Q: Which surface of the target does this nanobody cover? The target is a DUF6894 family protein from Mesorhizobium.

Target sequence: MTGTQRHRKAFWSSSKPKGHSMSRYYFDTHDGVEPFRDDVGLDIETLEHVRRAAIEALPDMAREDLPDGEERTFRVSVRDEQGGVIFVAELAFRSGWLSGKTG

Starting nanobody: QVQLQESGGGLVQAGGSLRLSCAASGTIFGNNLNGWYRQAPGKERELVASINSNGNTAYADSVKGRFTISRDNAKNTVYLQMNSLKPEDTAVYYCAVLIILDEETLAPKIYWGQGTQVTVSS

The two are predicted to dock like this:
Amino acid sequence: MTGTQRHRKAFWSSSKPKGHSMSRYYFDTHDGVEPFRDDVGLDIETLEHVRRAAIEALPDMAREDLPDGEERTFRVSVRDEQGGVIFVAELAFRSGWLSGKTG
Amino acid sequence: QVQLQESGGGLVQAGGSLRLSCAASGTIFGNNLNGWYRQAPGKERELVASINSNGNTAYADSVKGRFTISRDNAKNTVYLQMNSLKPEDTAVYYCAVLIILDEETLAPKIYWGQGTQVTVSS
Repeated sequence: MTGTQRHRKAFWSSSKPKGHSMSRYYFDTHDGVEPFRDDVGLDIETLEHVRRAAIEALPDMAREDLPDGEERTFRVSVRDEQGGVIFVAELAFRSGWLSGKTG
Repeated sequence: QVQLQESGGGLVQAGGSLRLSCAASGTIFGNNLNGWYRQAPGKERELVASINSNGNTAYADSVKGRFTISRDNAKNTVYLQMNSLKPEDTAVYYCAVLIILDEETLAPKIYWGQGTQVTVSS
């Protein structure tokens, strides 16, 4: 059955929102060992895209250097052009053996 | 240690206005972000508006032009002026403040208020 999807919405589609203006955001990170301060930044139009860009940095850091048998926290903090924080995210890794007697 | 107390919620007719207040006890220093969040039954908590330590504001698309966030540093209080209220604005509204404790590790600390109910009747 080829039922086409039913869109109920247009909810976010107020096209031309205004906000079609770009702002620059800086994505500082910490991979659990070393900090990185972003002095370059990215021009981004919406807060949802800012959130997505920040969150995507977390798995990239974890994939690059997976912790082995420890706790490790990956963090990203987004600053506006005046240096004020506007968004943060963490990815926490924990691992450990369950206690118990085994043969 | 920061404690947040919201006030100003209640029942209002569609088209009406309310002003929420969030008074903080304790000192908020450094790079910080105050925000108003809301959660309707069965939905995820969502950001409504934020204001950072530099005074820059951001708003959810659904409230732009109707809501205004502001801060009175002398009173350690953040406000949300809510105009042209719609039934879809009905939710529990939470105040929160995020503080970056350490610029090197980026460790955040987040404090939440207990929430205040806003109900908009048609």

A: It covers several strands, the loop spanning target residues D80 to V85, and L47 on a helix. CDR1 and CDR2 gather around the loop, while CDR3 lies across the strands. Numbering is sequential along each chain, not by an antibody scheme. Every structure and binding outcome here comes from computation, not experiment.

Q: Each mutant is built on the best design so far, the incumbent, and compared with it. What does N32→Y do in CDR1?

A: It is expected to hurt badly. Binder N32 only grazes target V85, yet with tyrosine the complex cannot be placed reliably. So faint a contact does not explain the loss.

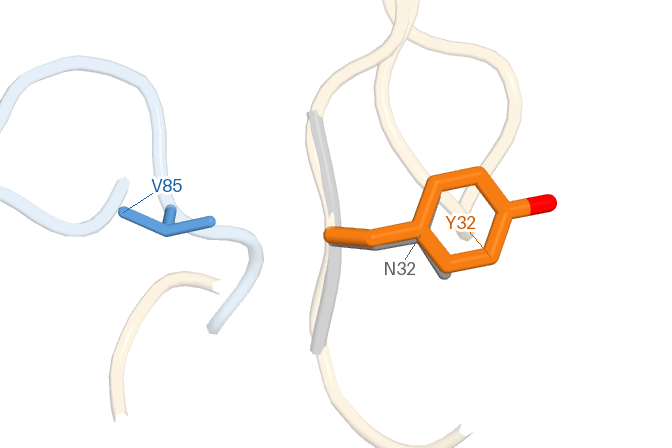
N32→Y overlaid on the incumbent near V85, with the old side chain gray, the new one orange and target residues blue. Dashes in these pictures mark polar contacts in a single prediction; the text goes by what most predictions agree on, which may be fewer bonds.

Q: And its neighbor, L33→N?

A: This too should hurt greatly. The leucine rests against target I86, and the asparagine mutant has no dependable binding geometry. A polar amide is probably a poor partner for that hydrophobic side chain.

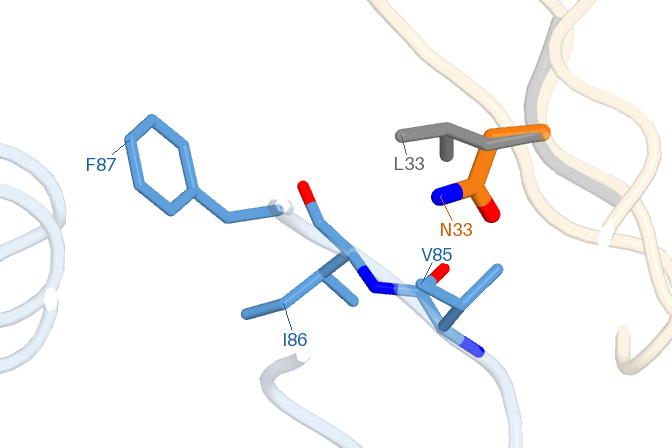
L33→N overlaid on the incumbent, beside target V85, I86 and F87.

Q: What about N52→K/T105→D/P108→S?

A: The trio is expected to hurt severely. In the incumbent, N52 hydrogen-bonds to target D80 and touches G84, the T105 backbone bonds to R75, and P108 leans on R75 and E90. Although the new charges look complementary to D80 and R75, no credible complex emerges. No single change can be blamed.

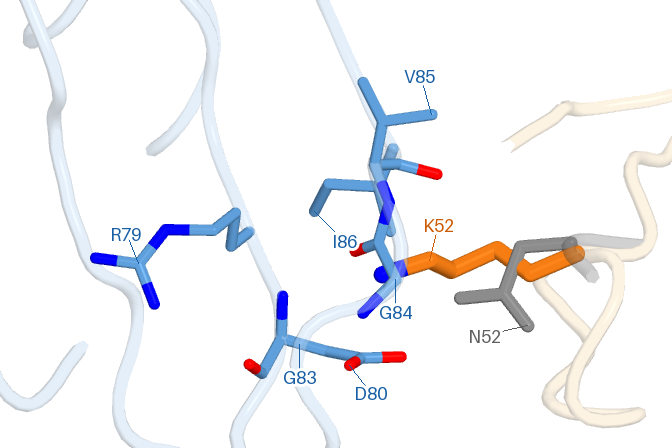
N52→K overlaid on the incumbent, near target D80, G84 and V85.

Q: How does N32→D/N54→W/A107→V fare?

A: It is predicted to hurt heavily, leaving the binder's placement uncertain. N32 and A107 only brush the target, whereas N54 lies against target Q82 and hydrogen-bonds to its backbone. Tryptophan may not fit there, but it is not tested alone.

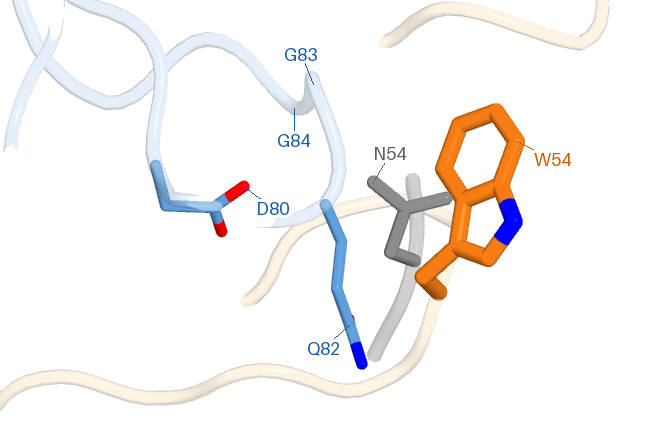
N54→W overlaid on the incumbent, near target D80, Q82 and G83.

Q: Take N52→W/T105→G/P108→I.

A: Expect it to hurt a great deal. A bulky ring replaces the amide bonded to target D80, while CDR3 trades threonine and proline beside R75 for potentially more flexible residues. Either could explain why the model finds no convincing arrangement.

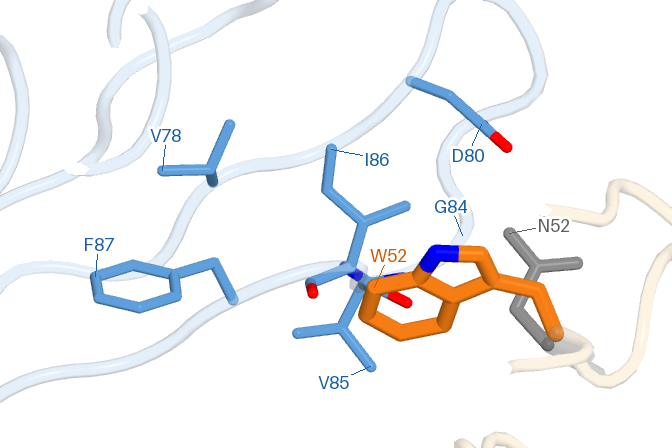
N52→W overlaid on the incumbent, near target D80, V85 and I86.

Q: What happens with T105→I/L106→E/A107→V, all in CDR3?

A: They are expected to hurt sharply, and no trustworthy complex forms. Binder L106 nestles among target D28, T29, R75 and S77. Glutamate would bring a negative charge close to D28, a plausible problem, though the flanking changes may contribute.

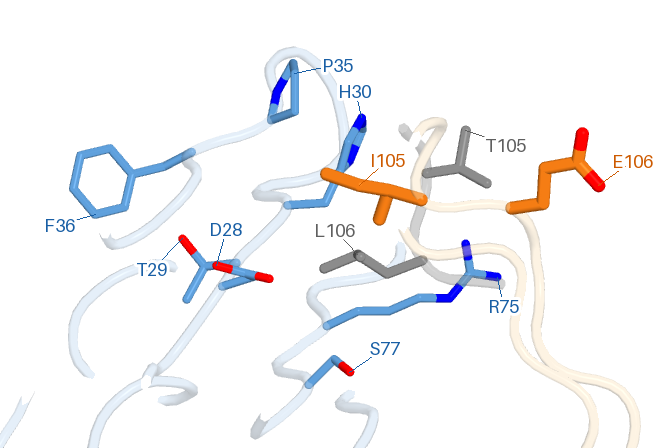
L106→E and T105→I overlaid on the incumbent, near target D28, T29 and R75.

Q: And A107→E by itself?

A: It is expected to help, and this mutant becomes the incumbent. Alanine scarcely reaches target R75, but glutamate settles against it. The longer side chain and opposite charge probably both suit the arginine, although no salt bridge is identified. Binder P108 loses its contact with target E90.

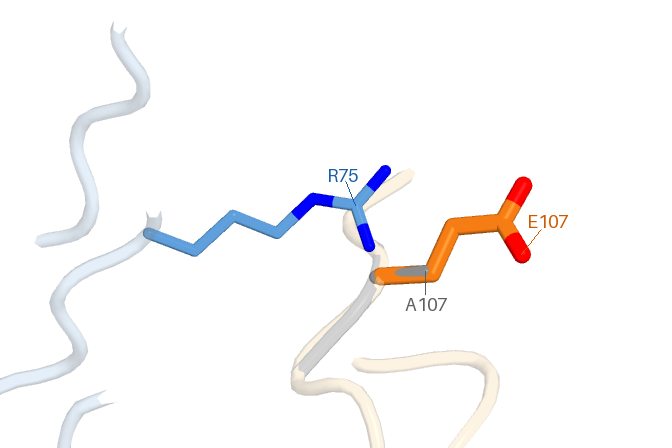
A107→E beside target R75.

Q: With E107 in place, what does F29→S do?

A: The prediction is essentially unchanged, so F29 stays. Neither residue at this CDR1 position makes lasting contact with the target, which may be why losing the ring matters little.

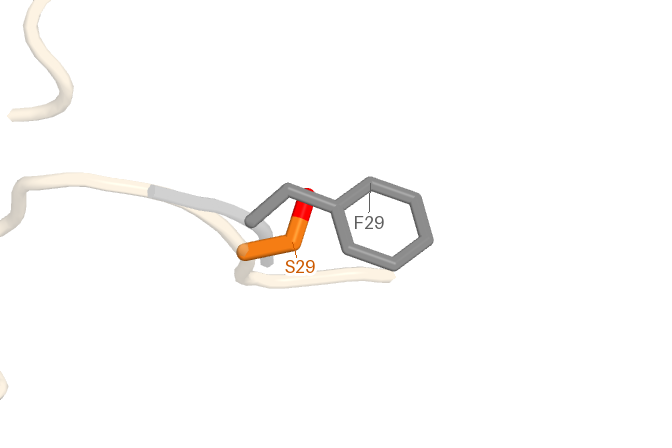
F29→S, with no target residue close enough to draw.

Q: What about N56→H in CDR2?

A: It should neither help nor hurt, and is not kept. Asparagine hydrogen-bonds to target D80 and Q82, while histidine instead lies against L47 and I86. The new hydrophobic contacts may offset the lost bonds.

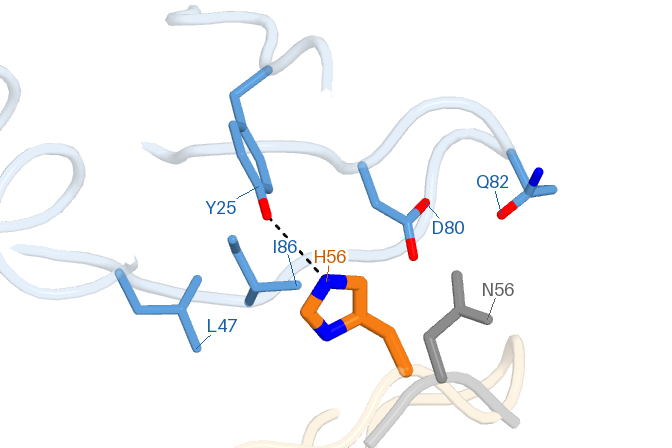
N56→H among target L47, D80, Q82 and I86.

Q: How does N52→Y compare?

A: It is expected to hurt badly. Asparagine fits against target G84 while bonding to D80, but tyrosine leaves the complex unresolved. This change comes alone, suggesting that a large ring cannot replace the compact amide here.

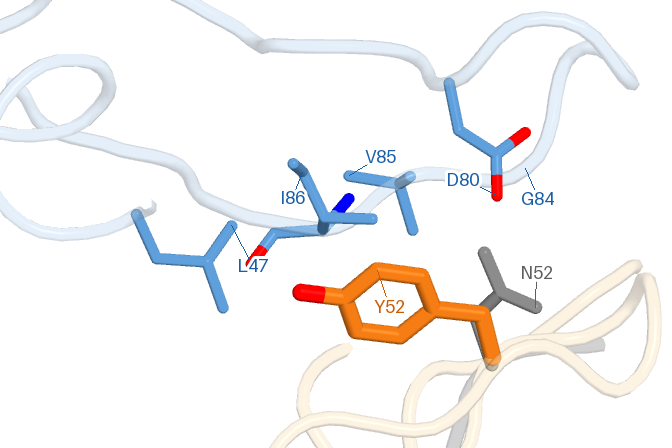
N52→Y overlaid on the incumbent, near target D80, G84 and I86.

Q: Consider A58→S/L98→Q/I100→F.

A: Together they should hurt greatly, with no reliable placement. The original residues make nonpolar contacts: A58 with target L47, L98 with V88, and I100 with V85. Serine and glutamine add polarity and phenylalanine adds bulk, but their effects cannot be separated.

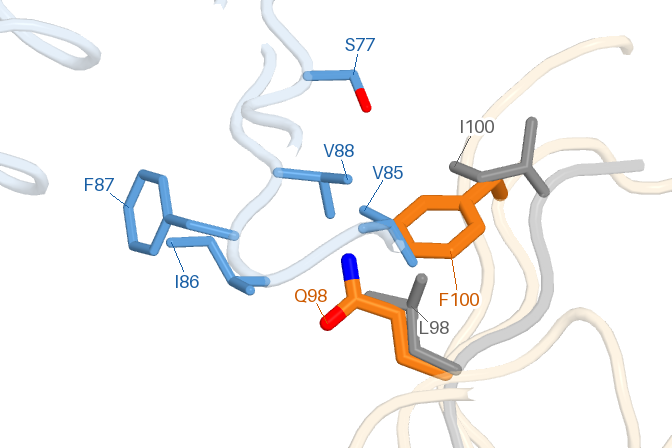
I100→F and L98→Q overlaid on the incumbent, near target V85, I86 and V88.

Q: What does N31→T do?

A: The model expects it to hurt severely. Binder N31 hydrogen-bonds to the backbone of target G83 and V85 and sits against G84 and V85. The threonine mutant cannot be positioned with confidence, perhaps because a shorter, branched side chain cannot reproduce the amide's bonds.

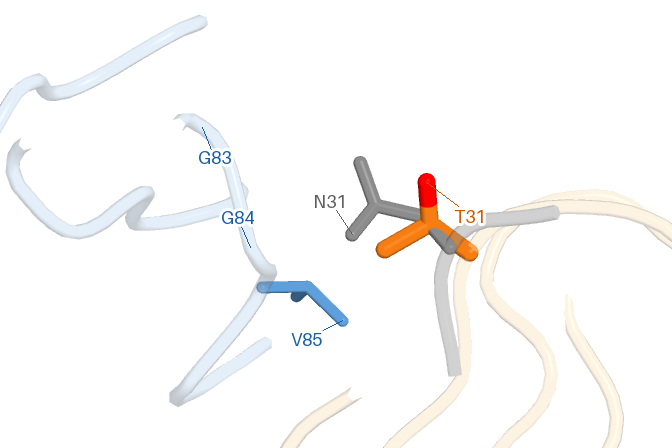
N31→T overlaid on the incumbent, beside target G83, G84 and V85.

Q: And L106→Q?

A: This is expected to hurt heavily, leaving the binding geometry in doubt. Target D28, T29, R75 and S77 are polar, yet glutamine does not substitute for the leucine among them. Leucine probably fits against the carbon portions of their side chains.

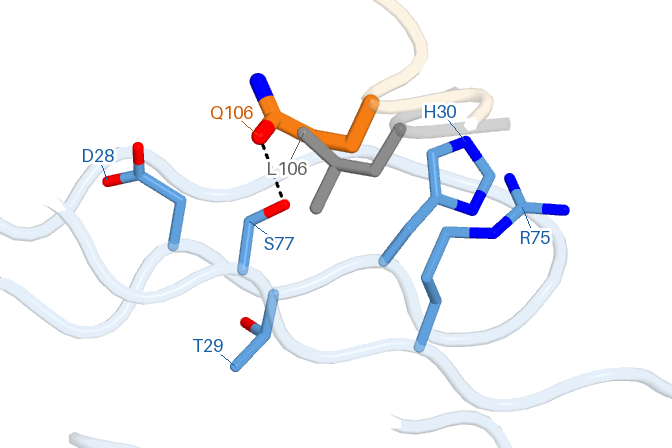
L106→Q among target D28, T29, H30, R75 and S77.

Q: What comes of N32→Y/N34→M/P108→F?

A: It is expected to help greatly, and all three changes enter the incumbent. Where proline touched target R75, F108 spreads over V88, A89 and E90, and binder L106 gains contact with V76. Y32 only skims V85, and position 34 has no lasting target contact before or after.

The aromatic ring covering the strand is the most visible explanation, but no mutant isolates it. N32→Y was damaging alone in the starting design, so its effect apparently depends on context.

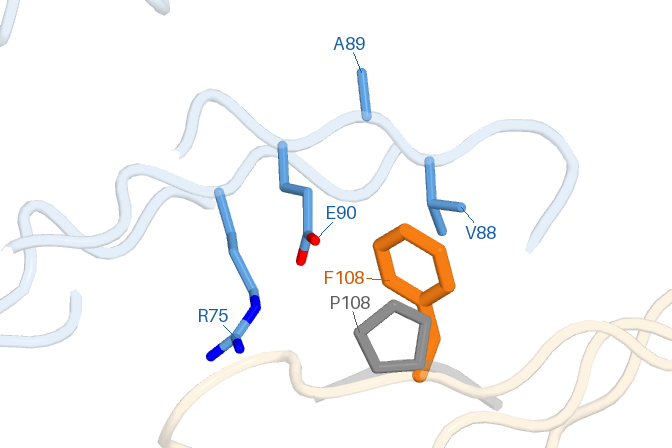
P108→F near target R75, V88, A89 and E90.

Q: From that incumbent, what does Y59→I do?

A: No real difference is predicted, and Y59 remains. Neither tyrosine nor isoleucine engages the target consistently at this CDR2 position.

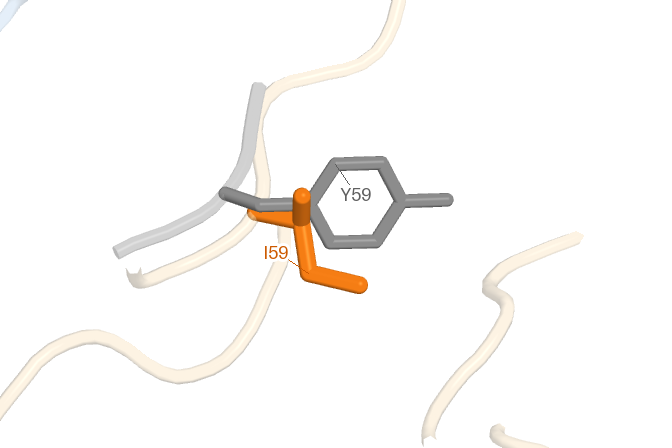
Y59→I, with no target residue within drawing range.

Q: How about L33→Y/Y59→Q/F108→Y?

A: That combination is expected to hurt. Y33 keeps the contact with target I86 and adds V85, and Q59 just reaches L47. Y108, however, retains only V88, giving up A89 and E90. That reduced coverage may be the cost, though the other changes could share responsibility.

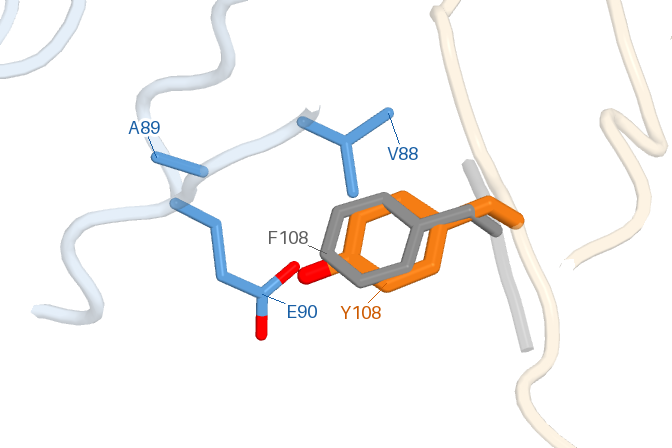
F108→Y beside target V88, A89 and E90.

Q: What is predicted for N31→T/I100→L/L106→F?

A: It should hurt badly, with no credible complex. N31→T again removes the amide bonded to the target loop, which was very damaging by itself earlier. We therefore learn little about leucine against target V85, or phenylalanine in the site L106 fills between D28–H30 and R75–S77.

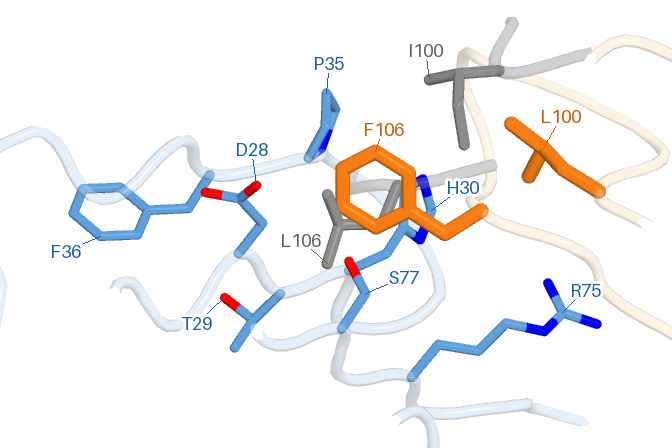
L106→F and I100→L overlaid on the incumbent, near target D28, H30 and R75.

Q: And the charge reversal K109→E?

A: It is expected to be neutral and is left out. Neither side chain holds a contact with the target, so charge here appears to matter little.

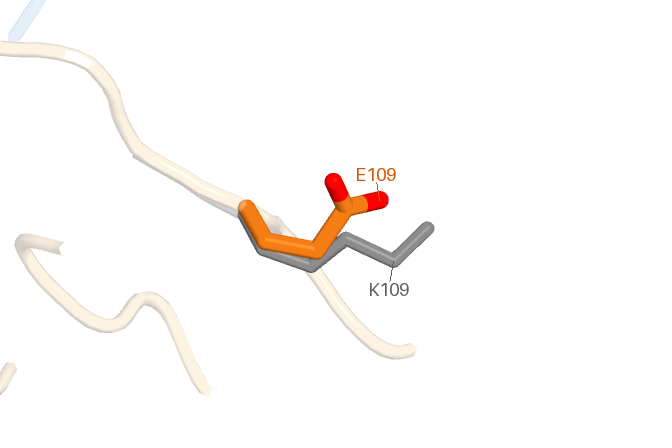
K109→E, with no target residue near enough to show.

Q: What does N52→H do?

A: It is expected to hurt greatly. Histidine keeps the contact with target G84 and the hydrogen bond to the V85 backbone that N52 makes in this incumbent, but loses the bond to D80. Binder N31 also loses its backbone bonds to G83 and V85 and its contact with G84. The two asparagines seem to grip the loop together, so enlarging one may dislodge the other.

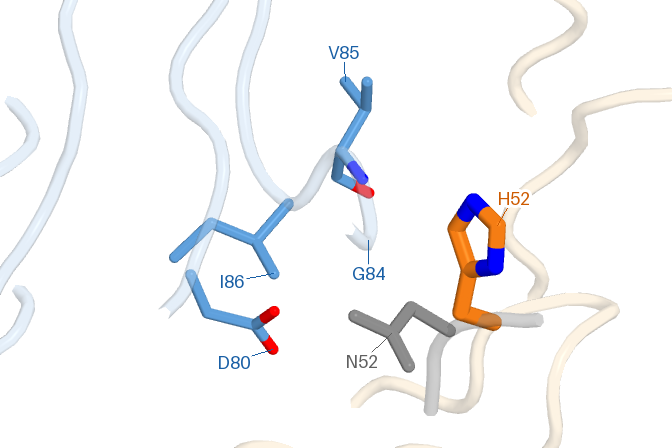
N52→H beside target D80, G84, V85 and I86.

Q: Which design comes out best overall?

A: The one carrying N32→Y/N34→M/A107→E/P108→F. It is predicted to be far better than the start, with moderate confidence in its modelled interface.

Final sequence: QVQLQESGGGLVQAGGSLRLSCAASGTIFGNYLMGWYRQAPGKERELVASINSNGNTAYADSVKGRFTISRDNAKNTVYLQMNSLKPEDTAVYYCAVLIILDEETLEFKIYWGQGTQVTVSS

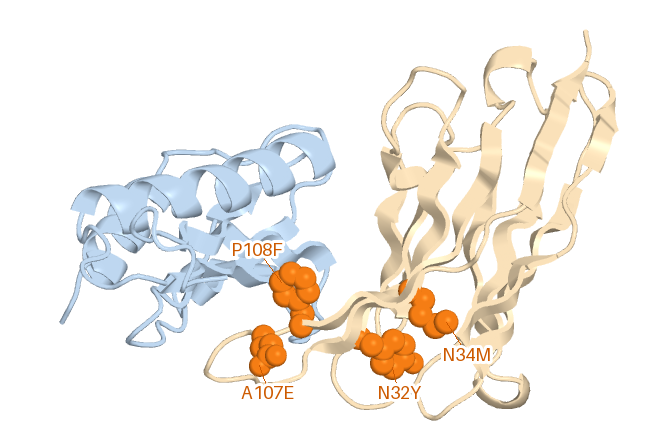
The final complex, with the target pale blue, the binder pale orange and the changed side chains as orange spheres.

Q: So what does this target want from a binder?

A: At its D80–V85 loop, the predictions favor compact amides. Binder N31 bonds to the loop backbone, and N52 bonds to both the backbone and D80. N54 and N56 add polar contacts, although position 56 tolerates histidine.

Along the strands, they favor hydrophobic side chains: binder L33 on target I86, L98 and I100 around V85 and V88, and L106 between D28–H30 and R75–S77. Glutamate at binder position 107 suits target R75. Phenylalanine at 108 covers V88–E90, though its benefit is seen only alongside Y32 and M34. Binder positions 29, 59 and 109 tolerate the single changes tried.

The predictions argue against threonine at 31, larger residues at 52, and polar replacements for the leucines at 33 and 106.